# A minibinder on the surface of a dUTPase

The starting design was a 66-residue, four-helix minibinder modelled against deoxyuridine 5'-triphosphate nucleotidohydrolase (dUTPase) from Pseudomonadota.

Target: MRVKIKKTNSLIKNVPTYSSEGSAGLDLRACIKKKMSLEPGKTMLIPTGIAIFIENSGYAGLILPRSGLGHKKGLVLGNLVGLIDSDYQGELMISAWNRGLEVINIEPLARIAQLVIVPVKQISFEEVKSFEQSKRGNSGLGSTGTT

Starting design: GSEIRAKLIQQMTINLSNPQFRRIFKAQQNSEPGSPEYREAERLLEEYFPEFWKYEQAYEEELLRQ

Structure prediction before any mutation:
């Protein structure tokens, strides 16, 4: 599968490559000129210096955290999983959130997240008045819908 | 391990075809982390997509232990 990519900042010299630790993931790097400090309880959006265009509506991008990004100090992504729709063309931004008690430093060009492309099933509805009877039918919740 | 990550990715793949999931998830994504809007989206994800929520929480815990 081919995905269009452009560099949005000259700090990015090379397009992402697959990570050896996550064979399905492409490294995303912090596109910042200087080390940035993220204080306890604070959030920031970190640019990656790239934009992708998936174009094919049968796929989406997921932004996932990578191990070793200071997680033991309480750094998380604002969404543990970020969603990139197939029609999105903007710069990929990483939401970072320091939920810990220590200042967290983010170095220029450090690997801060991974991009994973996944298939997405899109559906169309066929409106019907009734269903053909199946083995389960509508009996899956036999009592009060508990367990 | 990588099993929790794989399960979380699977849950994303399953739920991305559900318009309710997409709407709630994007509302969270487009809100400031920790804001009232962010926390409401978390509550809705836990209530309506508990399997996804379970693996998201488990993965976050796994990362924090490392």
């Amino acid at each position: 599968m081919r995905v269009k990519i452009k560099k949005t900042n000259s700090l990015i010299k090379n397009v992402p490559t697959y990570s050896s630790e996550g064979s399905a993931g492409l490294d995303l790097r912090a596109c910042i000129k200087k080390k940035m400090s993220l204080e306890p309880g604070k959030t920031m959006l970190i640019p990656t210096g790239i934009a992708i265009f998936i174009e094919n509506s049968g796929y989406a991008g997921l932004i996932l955290p990578r191990s070793g990004l200071g997680h033991k100090k309480g750094l998380v992504l604002g969404n543990l999983v970020g969603l990139i729709d197939s029609d999105y063309q903007g710069e990929l931004m990483i939401s970072a959130w320091n939920r810990g008690l220590e200042v967290i430093n983010i170095e220029p060009l450090a690997r801060i997240a991974q991009l994973v492309i996944v298939p997405v099933k899109q559906i169309s509805f066929e409106e019907v008045k009734s269903f053909e009877q199946s083995k389960r039918g509508n009996s899956g919740l036999g009592s009060t819908g508990t367990t | 391990g990588s099993e929790i990550r794989a399960k979380l990715i699977q849950q994303m793949t399953i739920n991305l075809s559900n318009p309710q999931f997409r709407r709630i998830f994007k509302a969270q994504q487009n809100s400031e982390p920790g804001s009232p809007e962010y926390r409401e989206a978390e509550r809705l994800l836990e209530e309506y997509f508990p399997e996804f929520w379970k693996y998201e929480q488990a993965y976050e815990e796994e990362l924090l232990r490392q």

Helix 1 laid nonpolar side chains across the target's L62, L64, V81 and L83. Helix 2 also covered L83 and formed salt bridges with D85. Helix 3 reached the target's G78, and helix 4 rested against P65, H71 and L80.

All structures and changes in binding here were computed, not measured. Each variant was compared with the baseline, the best design up to that point. Edits came in pairs, so neither partner could be judged alone.

## The outer contacts

When T13->V and I14->E were introduced in helix 1, the predicted verdict for binding was improvement. T13 had touched the target's P119, whereas valine settled against V118, plausibly a better match for a nonpolar side chain. Position 14 made no lasting contact either way. This variant became the baseline.

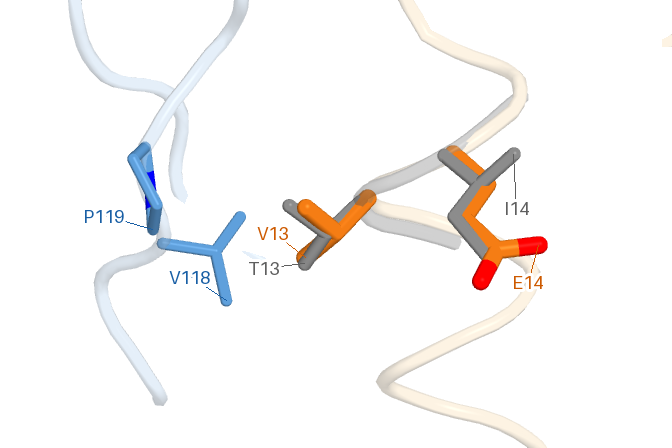
T13->V and I14->E near target V118 and P119, with old side chains gray, new ones orange and target residues blue. The close-ups each come from a single predicted structure, whose polar contacts are dashed; the text follows the consensus of the predictions, so the two can differ.

The model suggested that E60->T and R65->W, in helix 4, left affinity about where it was. Threonine gave up glutamate's salt bridge to the target's R99 and most of its contact with L80, while position 65 stayed off the interface. The bridge seemed dispensable, though new contacts elsewhere may have compensated. The baseline stood.

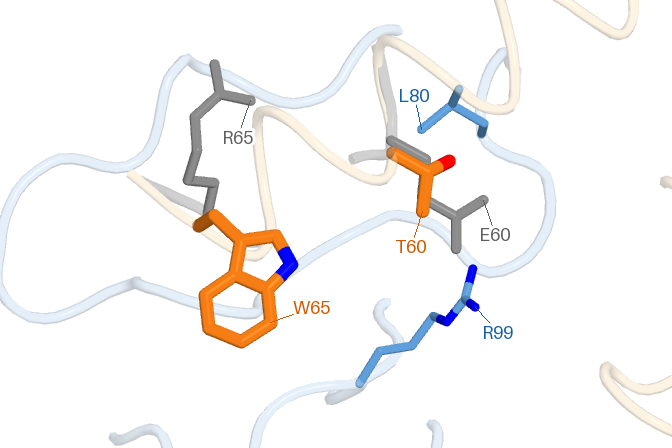
E60->T and R65->W with target L80 and R99.

With S17->M, in the loop after helix 1, and R22->H, in helix 2, predicted binding was far worse than the baseline's. S17 had only grazed the target's K121, but R22 had paired with D85, a role that shorter, mostly neutral histidine would probably fill poorly. No reliable complex emerged to check this.

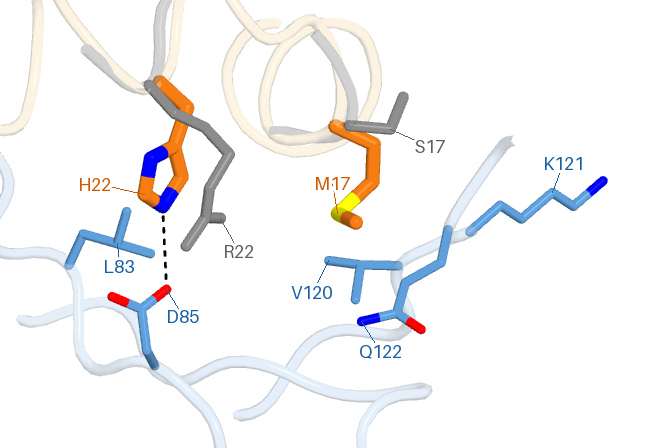
S17->M and R22->H with target D85, V120 and K121.

For V13->Y in helix 1 and L64->D in helix 4, the computed verdict was impairment. Tyrosine moved from the target's V118 to P119 and K121. Aspartate lost leucine's packing against G74 and V76 and merely brushed K72, so both edits may have sacrificed useful nonpolar contact.

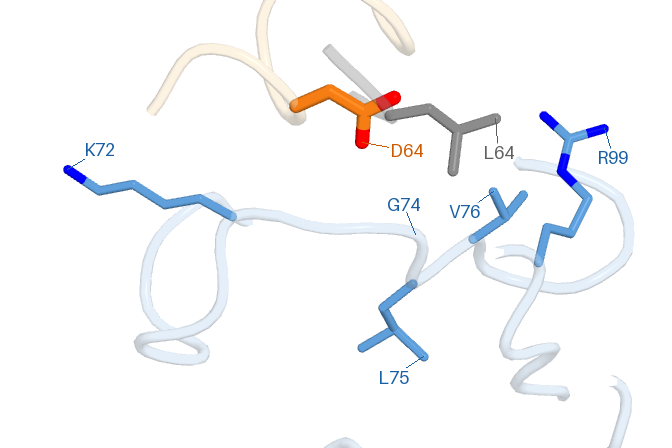
L64->D with target K72, G74 and V76.

## Around the target's G78 to D85

The model suggested that Q29->H in helix 2 and Y38->D in helix 3 lowered affinity. Histidine kept glutamine's contacts, including the hydrogen bond to the target's L83 backbone. Aspartate lost tyrosine's bond to the G78 backbone and its packing on W97, making it the likelier cause.

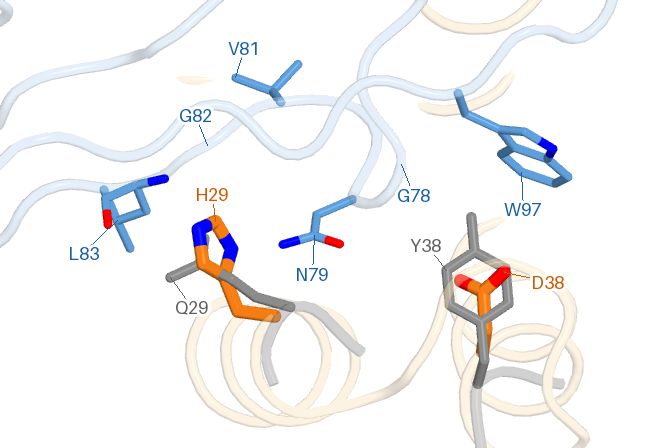
Q29->H and Y38->D with target G78, N79, L83 and W97.

The interface with K26->F and Q28->M, both in helix 2, was predicted to be weaker than the baseline's. Phenylalanine lay against the target's L83 and D85 but could not form lysine's salt bridge. Methionine reached L80, where glutamine had only skimmed N79, yet the binder's Y59 and E60 lost L80. The added packing apparently did not repay these losses.

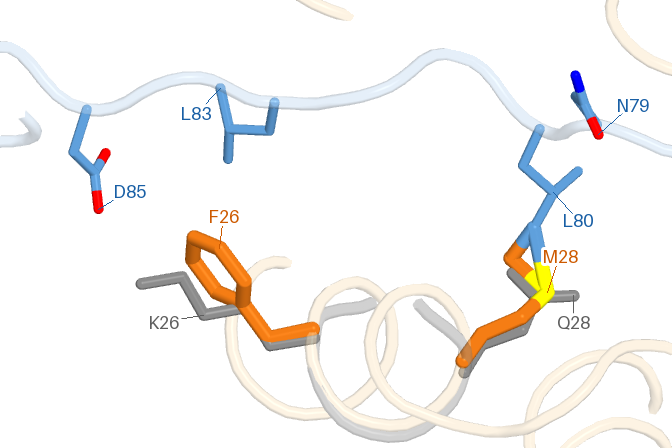
K26->F and Q28->M with target N79, L80, L83 and D85.

When R5->S and L16->W entered helix 1, the predicted result was severe impairment. R5 had hydrogen-bonded to the target's Q114, and L16 had fitted against L83 and V120. Tryptophan may have been too bulky there, but the model found no convincing bound arrangement.

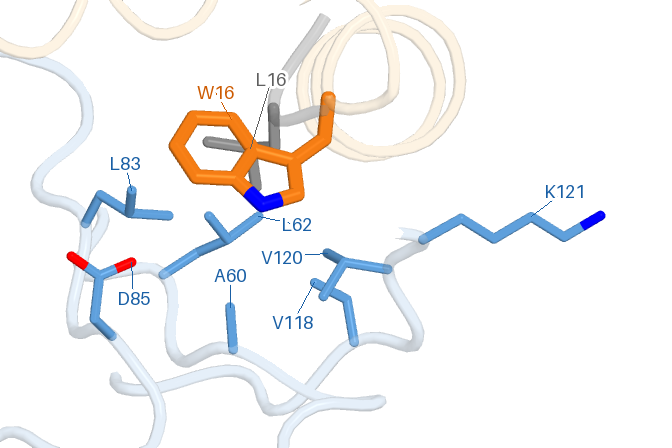
L16->W with target L62, L83 and V120.

Pairing R5->S instead with Q29->D left modelled affinity lower than the baseline's. Serine lost the target's Q114. Aspartate hydrogen-bonded to N79 but, perhaps being too short, no longer reached L83. A complex still formed in the model, which pointed to tryptophan in the previous collapse.

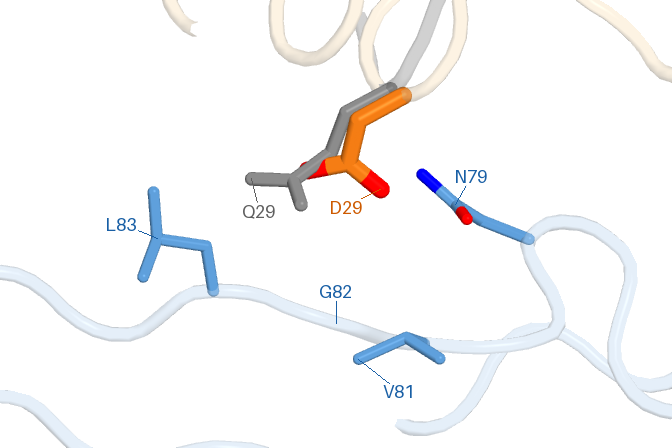
Q29->D with target N79 and L83.

With R5->M in helix 1 and E42->M in helix 3, predicted binding was far better than the baseline's. M5 hardly touched the target's Q114, so arginine's hydrogen bond was evidently not essential. M42 packed against L80, where glutamate had made no stable contact. The binder's F25 also gained L80, and Q28 bonded to the N79 backbone. A closer fit around this loop may have helped, and both edits were carried forward.

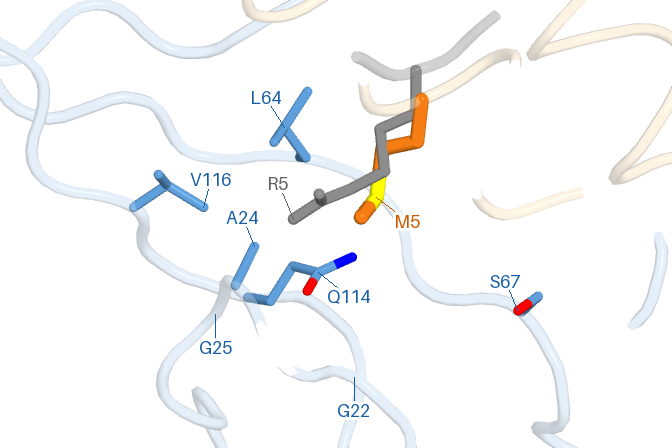
R5->M with target A24, L64, Q114 and V116.

For K26->H in helix 2 and L63->Q in helix 4, the computed verdict was a large impairment. The salt bridge to the target's D85 became a hydrogen bond. Glutamine barely met the surface where leucine had covered P65, S67 and V76. Both the weaker charge pairing and the lost packing probably mattered.

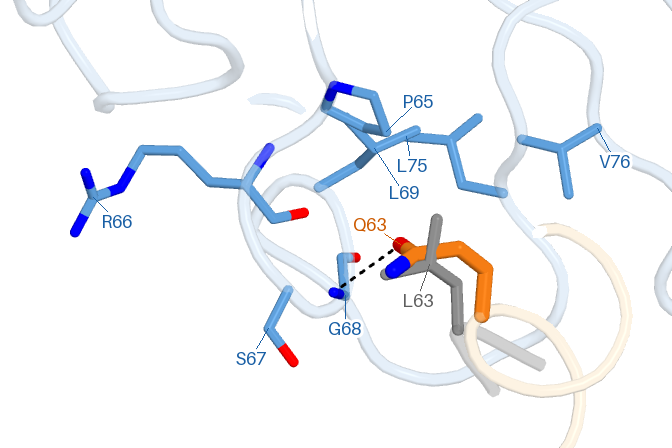
L63->Q with target P65, S67 and V76.

The model suggested that F25->K and Q29->R, in helix 2, left affinity much lower. Phenylalanine had covered the target's L80, V81 and L83, whereas lysine bonded to the N79 and V81 backbones. Arginine lost L83, and the binder's K26 lost its bridge to D85. Polar bonds seemed a poor substitute for aromatic packing on this patch.

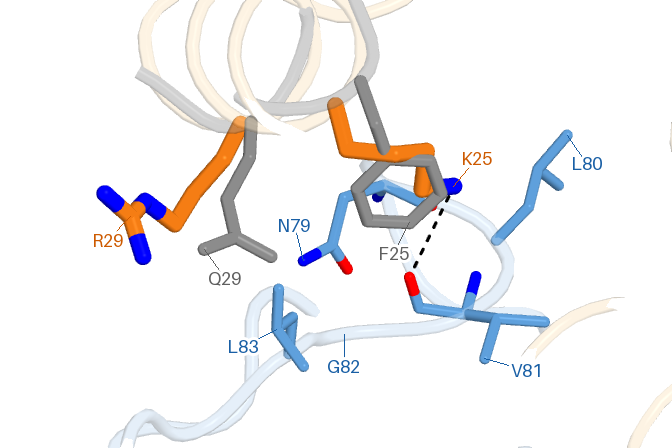
F25->K and Q29->R with target N79, L80, V81 and L83.

With M42->L in helix 3 and F52->P in helix 4, the predicted interface was far poorer than the baseline's. Both original residues had touched the target's L80. Proline lacks a backbone NH and may have disrupted its helix, though no trustworthy complex was available to show this.

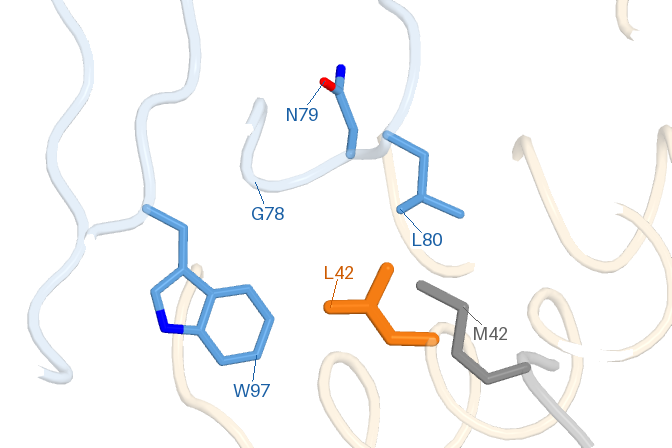
M42->L with target N79, L80 and W97.

When Q28->R in helix 2 and M42->Q in helix 3 were introduced, the predicted verdict was improvement. Arginine kept glutamine's bond to the target's N79 backbone and its packing on L80. Q42 scarcely touched L80, so methionine there seemed unnecessary. The binder's Q29 gained a bond from its backbone to N79, I9 gained L62 and V13 gained P119, suggesting a subtle reseating. This variant became the baseline.

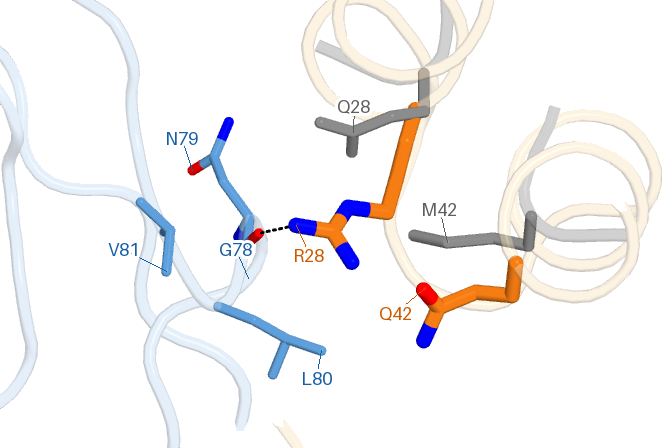
Q28->R and M42->Q with target N79 and L80.

## Where helices 1 and 4 meet the target

The model suggested that I9->L in helix 1 and E56->D in helix 4 sharply reduced affinity. Leucine kept the target's L64 but exchanged L62 for V116, while the shorter aspartate kept L80 and lost V81. That such conservative edits cost so much hinted that exact shape and reach mattered.

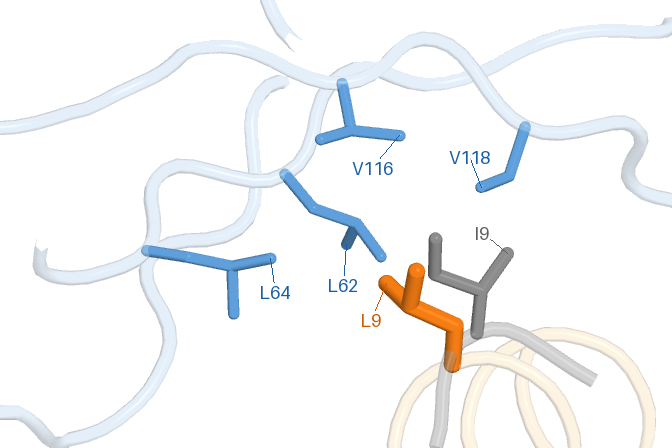
I9->L with target L62, L64 and V116.

With E56->Q and Q57->A in helix 4, predicted binding fell far below the baseline's. Q56 bonded to the target's N79 backbone and kept L80 but lost V81. Alanine gave up only a marginal touch on L80. Elsewhere, the binder's R28 lost L80 and E60 lost its hydrogen bond to H71, so the edits may have shifted the wider fit.

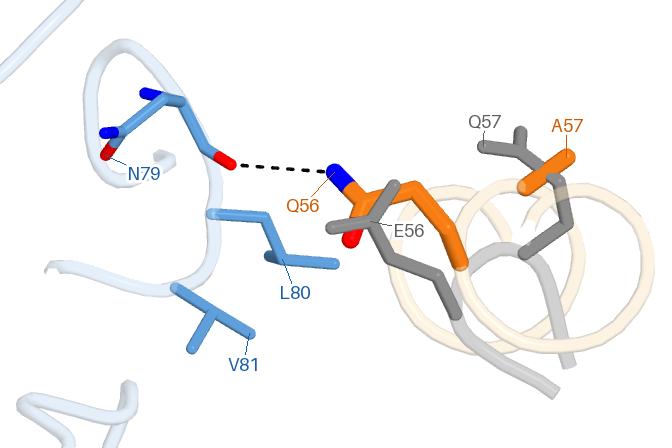
E56->Q and Q57->A with target N79, L80 and V81.

For I9->Q in helix 1 and E60->H in helix 4, the computed verdict was a large impairment. Glutamine kept the target's L64 but lost L62. Histidine traded the bond to H71 for contacts with P65, V76 and the L80 backbone. Since position 60 had earlier tolerated threonine, the polar residue at 9 was the stronger suspect.

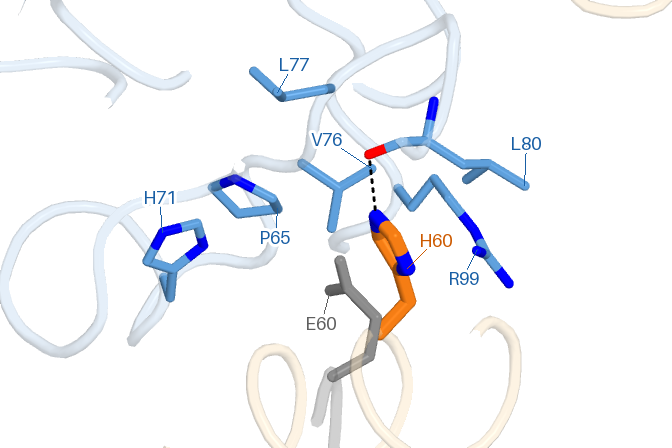
E60->H with target P65, H71, V76 and L80.

## The whole interface

The best design carried R5->M, T13->V, I14->E, Q28->R and E42->Q, the last by way of methionine. It was predicted to bind far better than the start, with a confidently modelled interface.

Final design: GSEIMAKLIQQMVENLSNPQFRRIFKARQNSEPGSPEYREAQRLLEEYFPEFWKYEQAYEEELLRQ

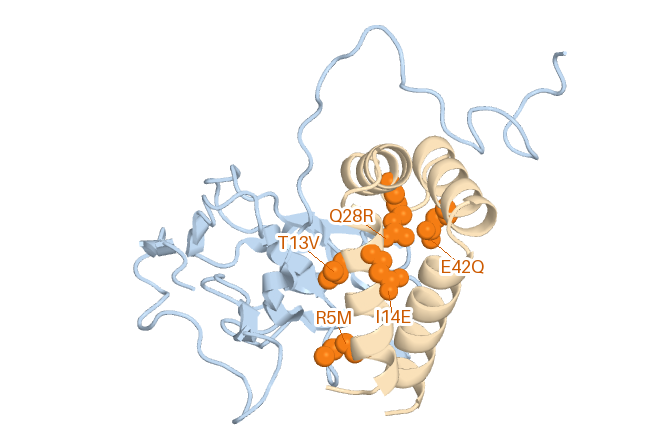
The final complex, with the target pale blue, the binder pale orange and side chains differing from the start as orange spheres.

The predictions favored nonpolar cover for the target's L62, L64, V81, L83 and V118 to V120, supplied by the binder's I9, M12, V13, L16 and F25. Methionine was acceptable at binder position 5, and leucine appeared to suit 63 and 64, along the target's P65 to V76 region.

Around that core, they favored positive charges at binder positions 22 and 26, facing the target's D85. The target's backbone from G78 to L83 took hydrogen bonds from the binder's R28, Q29 and Y38, while E56 lay against target L80 and V81.

With the caution that every edit had a partner, the predictions argued against bulky aromatics at binder positions 13 and 16, polar replacements at 9, 25, 63 and 64, aspartate at 38, and proline within helix 4. They also disfavored losing either charge opposite D85, replacing Q29, or making even conservative swaps at I9 and E56.